# A nanobody interface on a Bacteroidales deaminase-reductase domain

A lone histidine on a strand marked one end of the site, which also comprised three phenylalanines and a helix bearing two glutamates. The target was a bifunctional deaminase-reductase C-terminal domain-containing protein from Bacteroidales. Nothing was tested at the bench, and all structures and binding effects described here were computed.

Target sequence: MSKIKAHVAISLDGYIAHTDGETNWIPGELAKEISEIHQTSEILLAGFNTYEAIFEQCAGSWPYKNTYVISHHDFSALANKNLQFLFCDQFEQISTLKKEAAGDISVIGGGNLITFLLNNGLLDELNLYIVPVLLGDGIRFLGKTYDVNVKSSKTEEYKGTTKICYILN

Starting nanobody: EVQLVESGGGVVQPGGSLRLSCVASRIIVSKHVIAWYRQTPGNQRDWLATILTRGGTIYADSVKGRFTVSRDNAKNTVYLQMNSLRPEDTALYYCRDWNSGYWGQGTLVTVSS

In silico complex, binder last:
């Protein structure tokens, strides 16, 4: 069964983006590496707000392949060879992707999707890159407060950040 | 309940232009994904263009370069600017709020000489 993994840059005060979705505070080397992980993943998961932010940042072009966008509404008219939109039975559809995928699944974000995956026991690994910056306001890493126990963790210094890898399932 | 009211349809000669309006009620139009569709008799509604909450626009290949979707947040209105109109653009045009699934009533566009 394939693993679902997230790679998330986070501010010291718990944000993953400014309120408008800007991520210019993330060091360029780290942003490039995370983008490369997403580029090379067999399957990519994104929430709709994350899809919109990346679509705008990339001048109306989607830069990844094999992406499934998770939404609460039917956006299937936007689908193409690189993008599918899942709006019903999200737990069952994501569970099927895990069972059928030949390689691991990466999550681009955002916080609501990561929260959904955590609450449903679907996220296997969480890689946090703690950037030494305070944003003061922004998009929270996680939605509602949860008691999430980890199996193990590994901490290292990584390109001016503190990287923590949590194994969840 | 969400209400969408289209207007601006009419009769125009080939090569002409029209601007359609979709006025929304009970939603803030800039916080919803709004799309334009058209329908000819006996056919399903065809998607034409979408404006995302952040203002990004996406077009079907059949209208790309001729149609432009835009939004005026102060008037809570989405527009479809239609240029270089052709007889095959004759249809009933609808806006749809993808977040709620609600449709407008439609506005008729006829392109004929």
């Amino acid at each position: 069964m394939s693993k679902i993994k997230a790679h998330v840059a986070i501010s010291l005060d718990g944000y993953i983006a400014h309120t408008d979705g800007e991520t210019n505070w993330i060091p360029g080397e780290l942003a490039k590496e995370i983008s490369e992980i997403h580029q090379t993943s067999e399957i990519l998961l994104a929430g709709f707000n994350t899809y919109e932010a990346i679509f705008e940042q990339c001048a109306g072009s989607w830069p990844y392949k094999n992406t499934y966008v998770i939404s609460h509404h039917d956006f299937s008219a936007l689908a193409n060879k690189n993008l599918q939109f899942l709006f019903c039975d999200q737990f069952e559809q994501i569970s099927t992707l895990k069972k059928e995928a030949a390689g691991d699944i990466s999550v681009i974000g955002g916080g609501n999707l990561i929260t959904f995956l955590l609450n449903n026991g679907l996220l296997d690994e969480l890689n946090l890159y703690i950037v030494p910056v305070l944003l003061g306001d922004g998009i929270r890493f996680l939605g509602k407060t949860y008691d999430v126990n980890v199996k193990s963790s590994k901490t290292e210094e990584y390109k001016g950040t503190t990287k923590i890898c949590y194994i969840l399932n | 309940e969400v209400q969408l009211v289209e207007s601006g349809g009419g009769v125009v000669q080939p090569g002409g232009s029209l601007r359609l309006s979709c006025v929304a009620s009970r939603i803030i139009v800039s916080k919803h994904v709004i799309a334009w569709y058209r329908q000819t008799p006996g056919n399903q509604r065809d998607w034409l263009a979408t404006i995302l909450t952040r203002g990004g626009t996406i077009y079907a290949d059949s209208v790309k370069g001729r149609f432009t979707v835009s939004r005026d947040n102060a008037k809570n209105t989405v527009y479809l600017q239609m240029n270089s109109l052709r007889p095959e653009d004759t249809a009933l045009y609808y806006c749809r709020d993808w977040n709620s699934g609600y449709w407008g009533q439609g506005t008729l566009v006829t392109v004929s000489s």

Numbering is sequential along each chain, with no antibody scheme applied. Every swap was made in the nanobody, and each variant was built from and compared with the incumbent, the best design up to that point.

## The CDR2 and CDR3 contacts

The first variant combined T57V and I58M in CDR2. Predicted binding was reduced, and the incumbent stayed. Binder T57 had only grazed target F55, while I58 lay against target F55 and L78. The variant could not be placed reliably, so a poorer fit of flexible methionine is only a possibility.

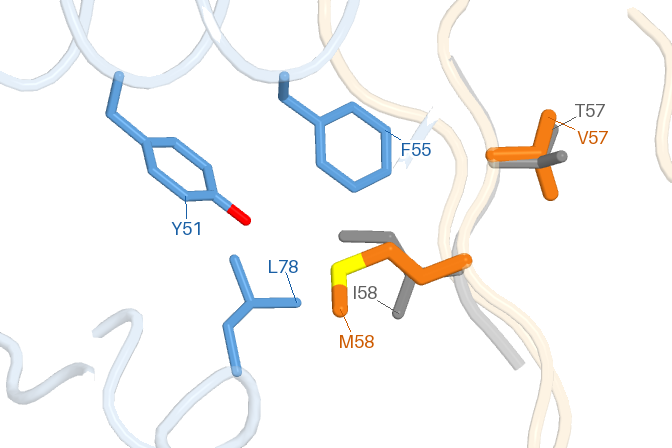
I58M and T57V near target Y51, F55 and L78, with old side chains in gray, new ones in orange and target residues in blue. The close-ups each come from a single predicted structure, whose polar contacts are dashed; the text counts only contacts that most of the models share.

L52R in CDR2 with N99D in CDR3 was predicted to be very harmful. Binder L52 had touched target E52 and F55, and N99 had formed a backbone hydrogen bond to target H73. No dependable complex emerged, although placing a charge in leucine's partly nonpolar niche may have been costly.

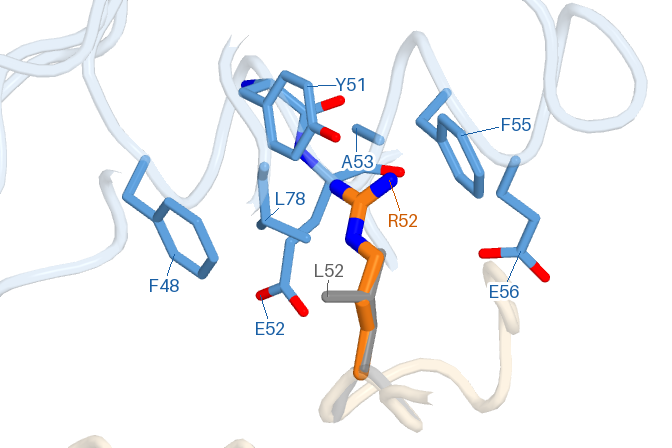
L52R, overlaid on the earlier design's pose, near target Y51, E52 and F55.

With T57Y and N99R, computed binding went down sharply. Both swaps added bulk, one at the margin of target F55 and one beside target H73. The binding geometry was unresolved, and neither could be singled out.

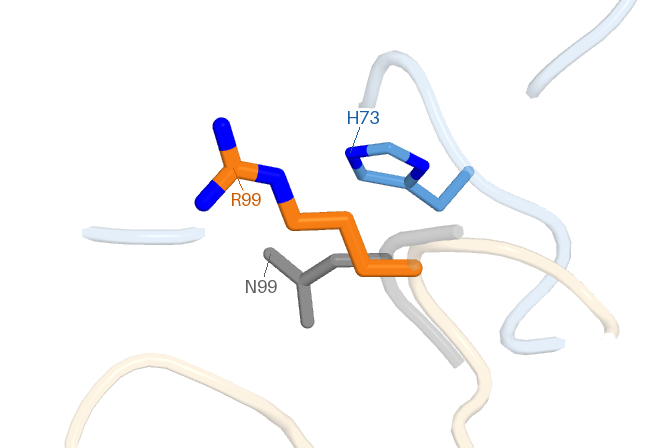
N99R beside target H73.

W98Q and N99K, both in CDR3, were predicted to improve binding, and this variant became the incumbent. Binder W98 had covered target F75, A77 and L78. Glutamine kept only F75 of these but added a hydrogen bond to the backbone of target D74, while K99 preserved the H73 contacts. Framework W47, already against target A77, also reached L78, perhaps compensating for the lost tryptophan.

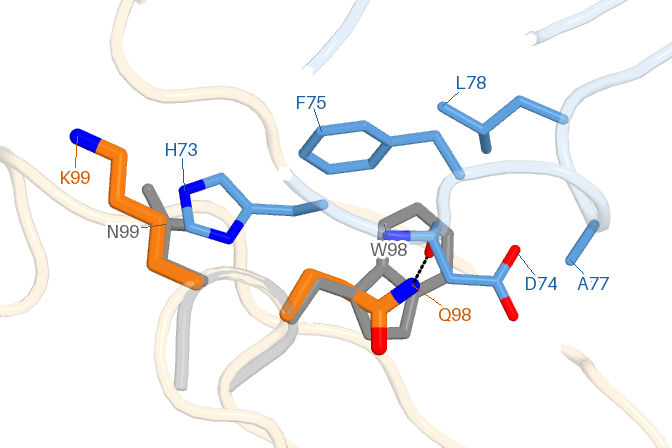
W98Q and N99K with target H73, D74, F75, A77 and L78.

Next came G56S in CDR2 and Q98I. Predicted binding was stronger, and both were carried forward. Serine rested against target F55, which glycine had scarcely reached. Isoleucine gave up the hydrogen bond to target D74 but kept the contact with F75. That bond thus appeared dispensable, and a nonpolar side chain may have suited the ring.

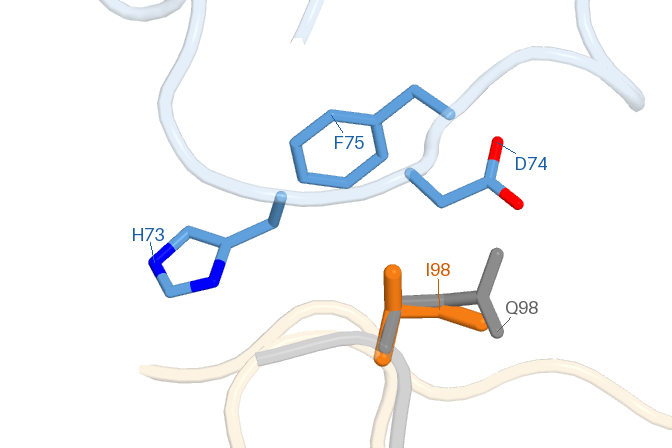
Q98I beside target H73, D74 and F75.

## The acidic helix and the phenylalanines

The CDR2 pair T53R and R54N was predicted to impair binding severely. Binder T53 had held target E52 through backbone and side-chain hydrogen bonds. R54 had lain along target E52, A53 and E56, forming a salt bridge with E56. The variant had no trustworthy placement, suggesting that a neighboring arginine could not substitute for this arrangement.

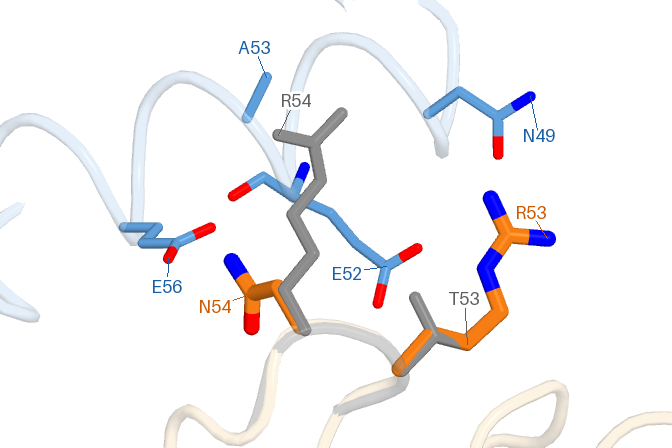
T53R and R54N, overlaid on the earlier design's pose, near target E52, A53 and E56.

After V33P in CDR1 and I58V, computed binding went up, giving a new incumbent. Proline retained valine's contacts with target F48 and F75, and V58 retained those with target F55 and L78. Binder L52 gained target Y51, and binder S56 formed a hydrogen bond to target E56 as R54 lost its salt bridge. The compact side chains may have let the surfaces settle differently, though their contributions were not separated.

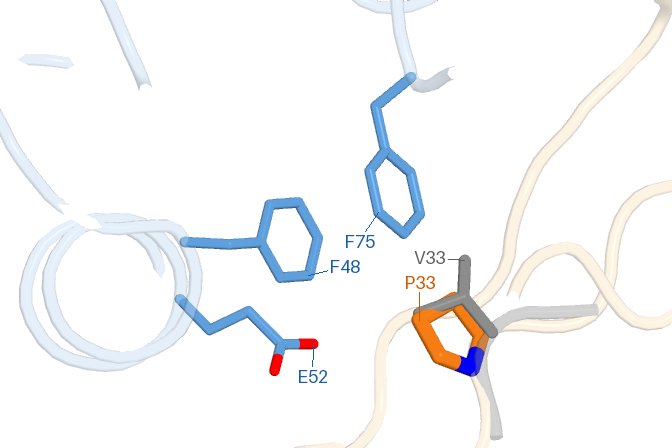
V33P near target F48, E52 and F75.

I98F with K99D left predicted binding much weaker. Phenylalanine still met target F75 and added a backbone hydrogen bond to target H73, and aspartate kept lysine's H73 contacts. These contacts did not explain the loss, although a negative charge near target D74 could have been unfavorable.

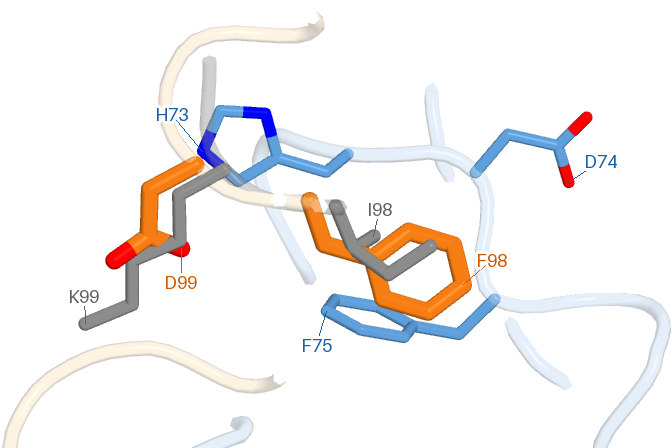
I98F and K99D with target H73, D74 and F75.

For L52F and R54E, predicted binding was greatly reduced. Binder L52 had fitted against target Y51 and F55, where a ring would need more room. Glutamate at binder position 54 could have repelled target E52 and E56. Both explanations were inferences, since no reliable complex was obtained.

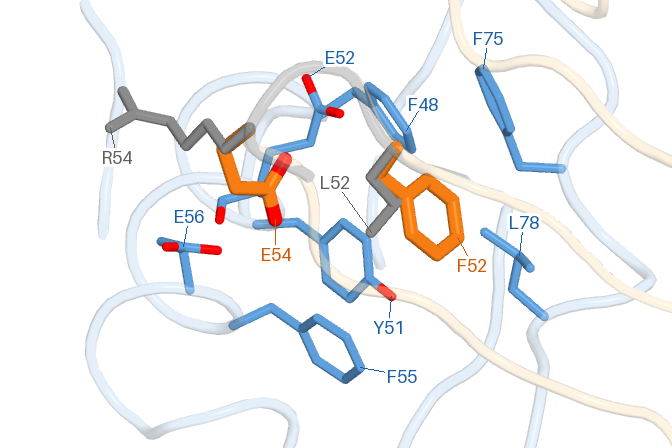
L52F and R54E, overlaid on the earlier design's pose, near target Y51, E52, F55 and E56.

R54H together with K99Q was predicted to be strongly harmful. The swaps removed positive charge facing the target's acidic helix and beside its H73. Weaker electrostatic attraction was plausible, but the variant's position on the target remained uncertain.

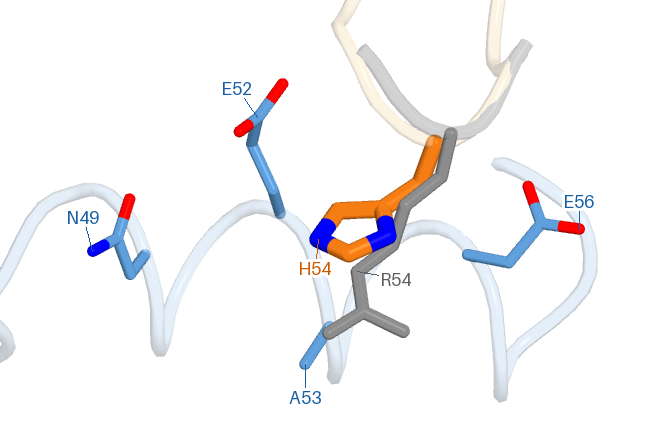
R54H, overlaid on the earlier design's pose, near target E52, A53 and E56.

## Side chains around target F55, F75 and L78

When V58L and I98L were introduced, computed binding fell steeply. Binder L58 kept target F55 but lost L78, which L98 now touched in addition to F75. Binder R54 regained its salt bridge, but S56 lost its hydrogen bond to target E56, and W47 lost both target A77 and L78. Leucine branches farther from the backbone than valine or isoleucine, and this change of shape may have displaced the framework contact.

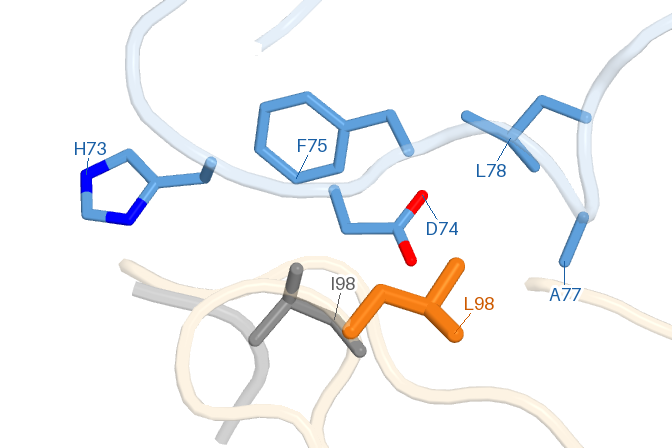
I98L near target F75, A77 and L78.

L52V and T57V made predicted binding far weaker. The first shortened a side chain that had reached target Y51 and F55, and the second removed a hydroxyl at the edge of F55. Valine may have been too short at binder position 52, but no credible geometry was available to check this.

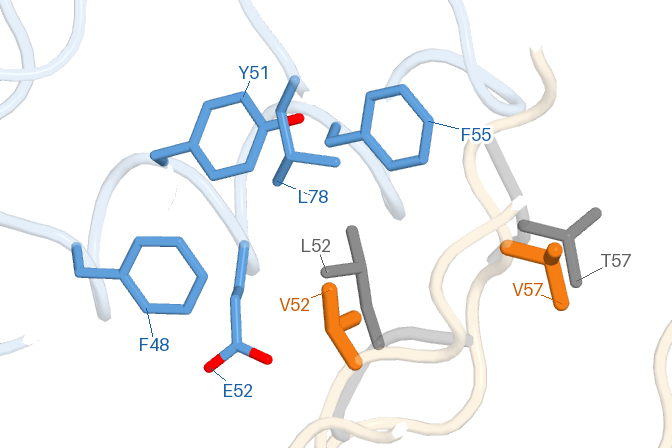
L52V and T57V near target Y51, F55 and L78.

The combination of P33L and S56N was predicted to impair binding heavily. Binder P33 had nestled against target F48 and F75, while S56 touched target F55 and bonded to E56. Both replacements were larger and may have crowded these contacts, though the complex was too uncertain to tell.

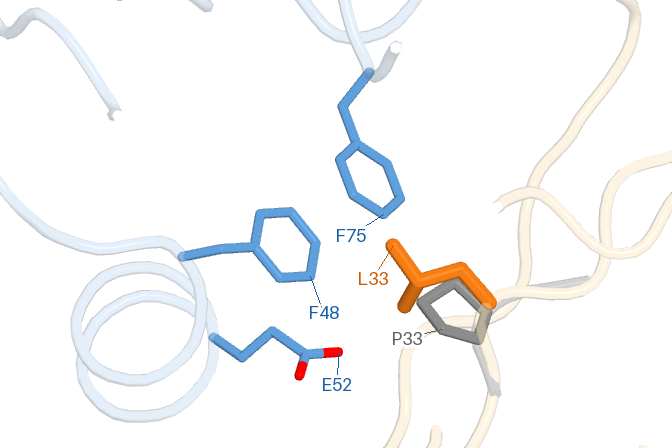
P33L, overlaid on the earlier design's pose, near target F48 and F75.

L52V and I98L, each seen before with another partner, together sent computed binding far down. They reshaped the side chains facing target Y51 and F55 and target F75, respectively, and no reliable placement resulted. Keeping these positions nonpolar was apparently not enough.

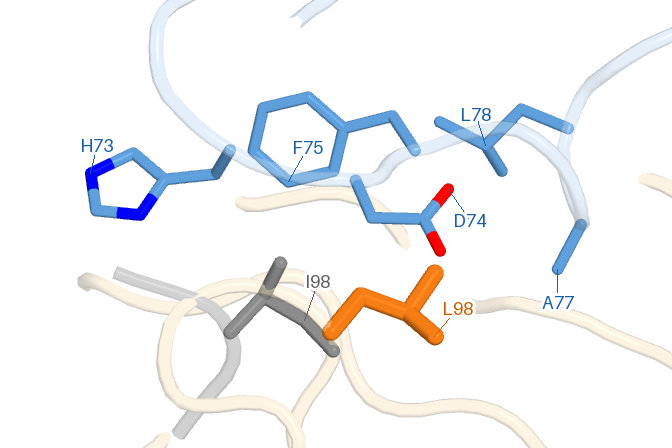
I98L beside target D74, F75 and L78.

P33M with T57I was also predicted to be very harmful. Methionine put a long chain where proline had met target F48 and F75, and isoleucine replaced the threonine bordering target F55. The complex was unresolved, but crowding at binder position 33 would fit the leucine result as well.

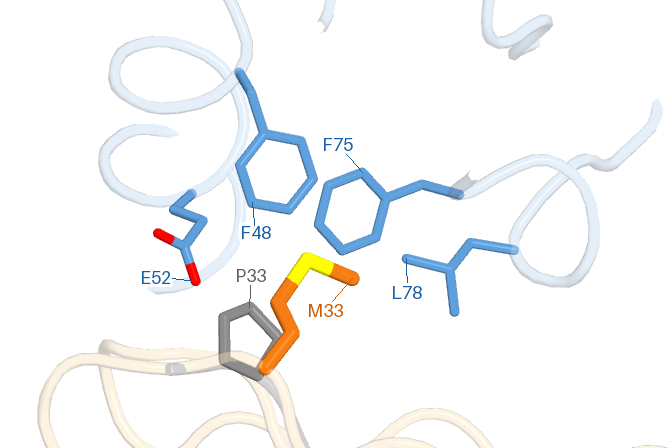
P33M, overlaid on the earlier design's pose, near target F48, F75 and L78.

With R54K and V58F, predicted binding was sharply reduced. Lysine conserved the charge facing target E52 and E56 but lacked arginine's broad guanidinium group. Phenylalanine may have been too large for valine's place against target F55 and L78. Without a dependable structure, either could have been responsible.

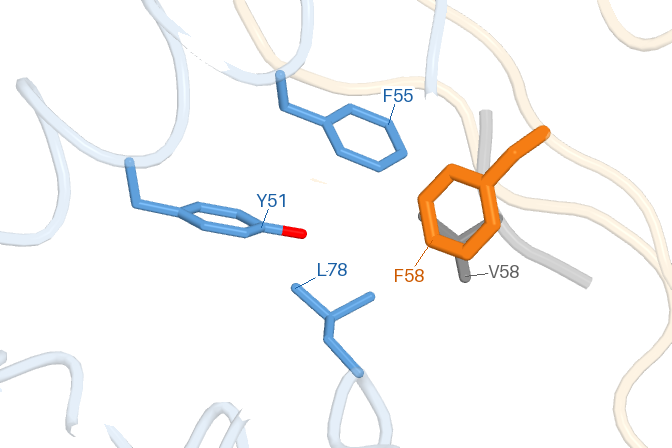
V58F near target Y51, F55 and L78.

S56R and K99R gave much weaker predicted binding. Arginine replaced both the small hydrogen-bond partner of target E56 and the lysine beside target H73. No convincing complex formed, so added positive charge did not appear sufficient, even near an acidic residue.

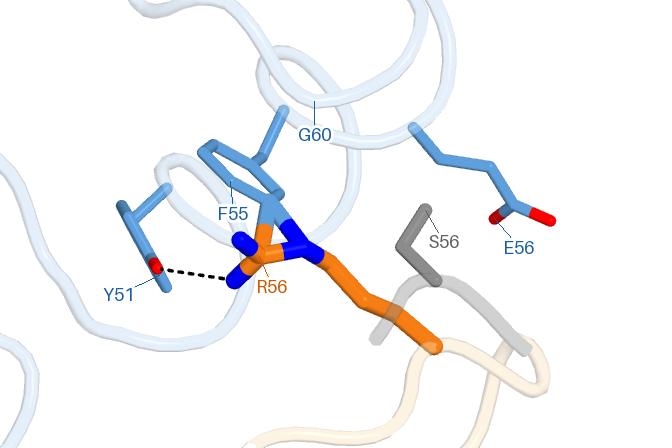
S56R near target Y51, F55 and E56.

## The resulting interface

The best design carried V33P, G56S, I58V, W98I and N99K. Its predicted binding was far stronger than that of the starting nanobody, and its modelled interface was moderately confident.

Final nanobody: EVQLVESGGGVVQPGGSLRLSCVASRIIVSKHPIAWYRQTPGNQRDWLATILTRGSTVYADSVKGRFTVSRDNAKNTVYLQMNSLRPEDTALYYCRDIKSGYWGQGTLVTVSS

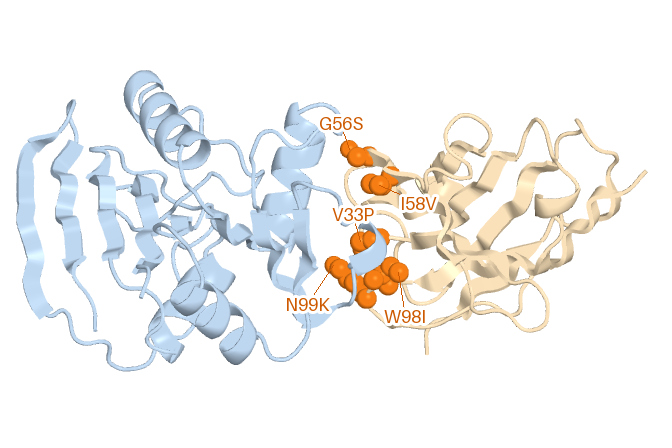
The final complex, with the target in pale blue, the binder in pale orange and side chains that differ from the start as orange spheres.

Because swaps always came in pairs, preferences at single positions remained inferences. The predictions favored compact nonpolar side chains on the target's hydrophobic patch: binder P33 against F48 and F75, L52 against Y51 and F55, V58 against F55 and L78, and I98 against F75. Binder W47 and T50 completed the cover of target L78, with W47 also meeting A77.

At the polar edges, the predictions favored binder T53 hydrogen-bonded to target E52, R54 along the acidic helix, and a small S56 bonded to target E56. Binder K99 held target H73 through a backbone hydrogen bond.

They disfavored variants with long side chains at binder position 33, residues larger than serine at 56, or methionine, leucine or phenylalanine at 58. The same held for leucine or phenylalanine at 98, aspartate, glutamine or arginine at 99, and every replacement tried for binder L52, T53, R54 and T57.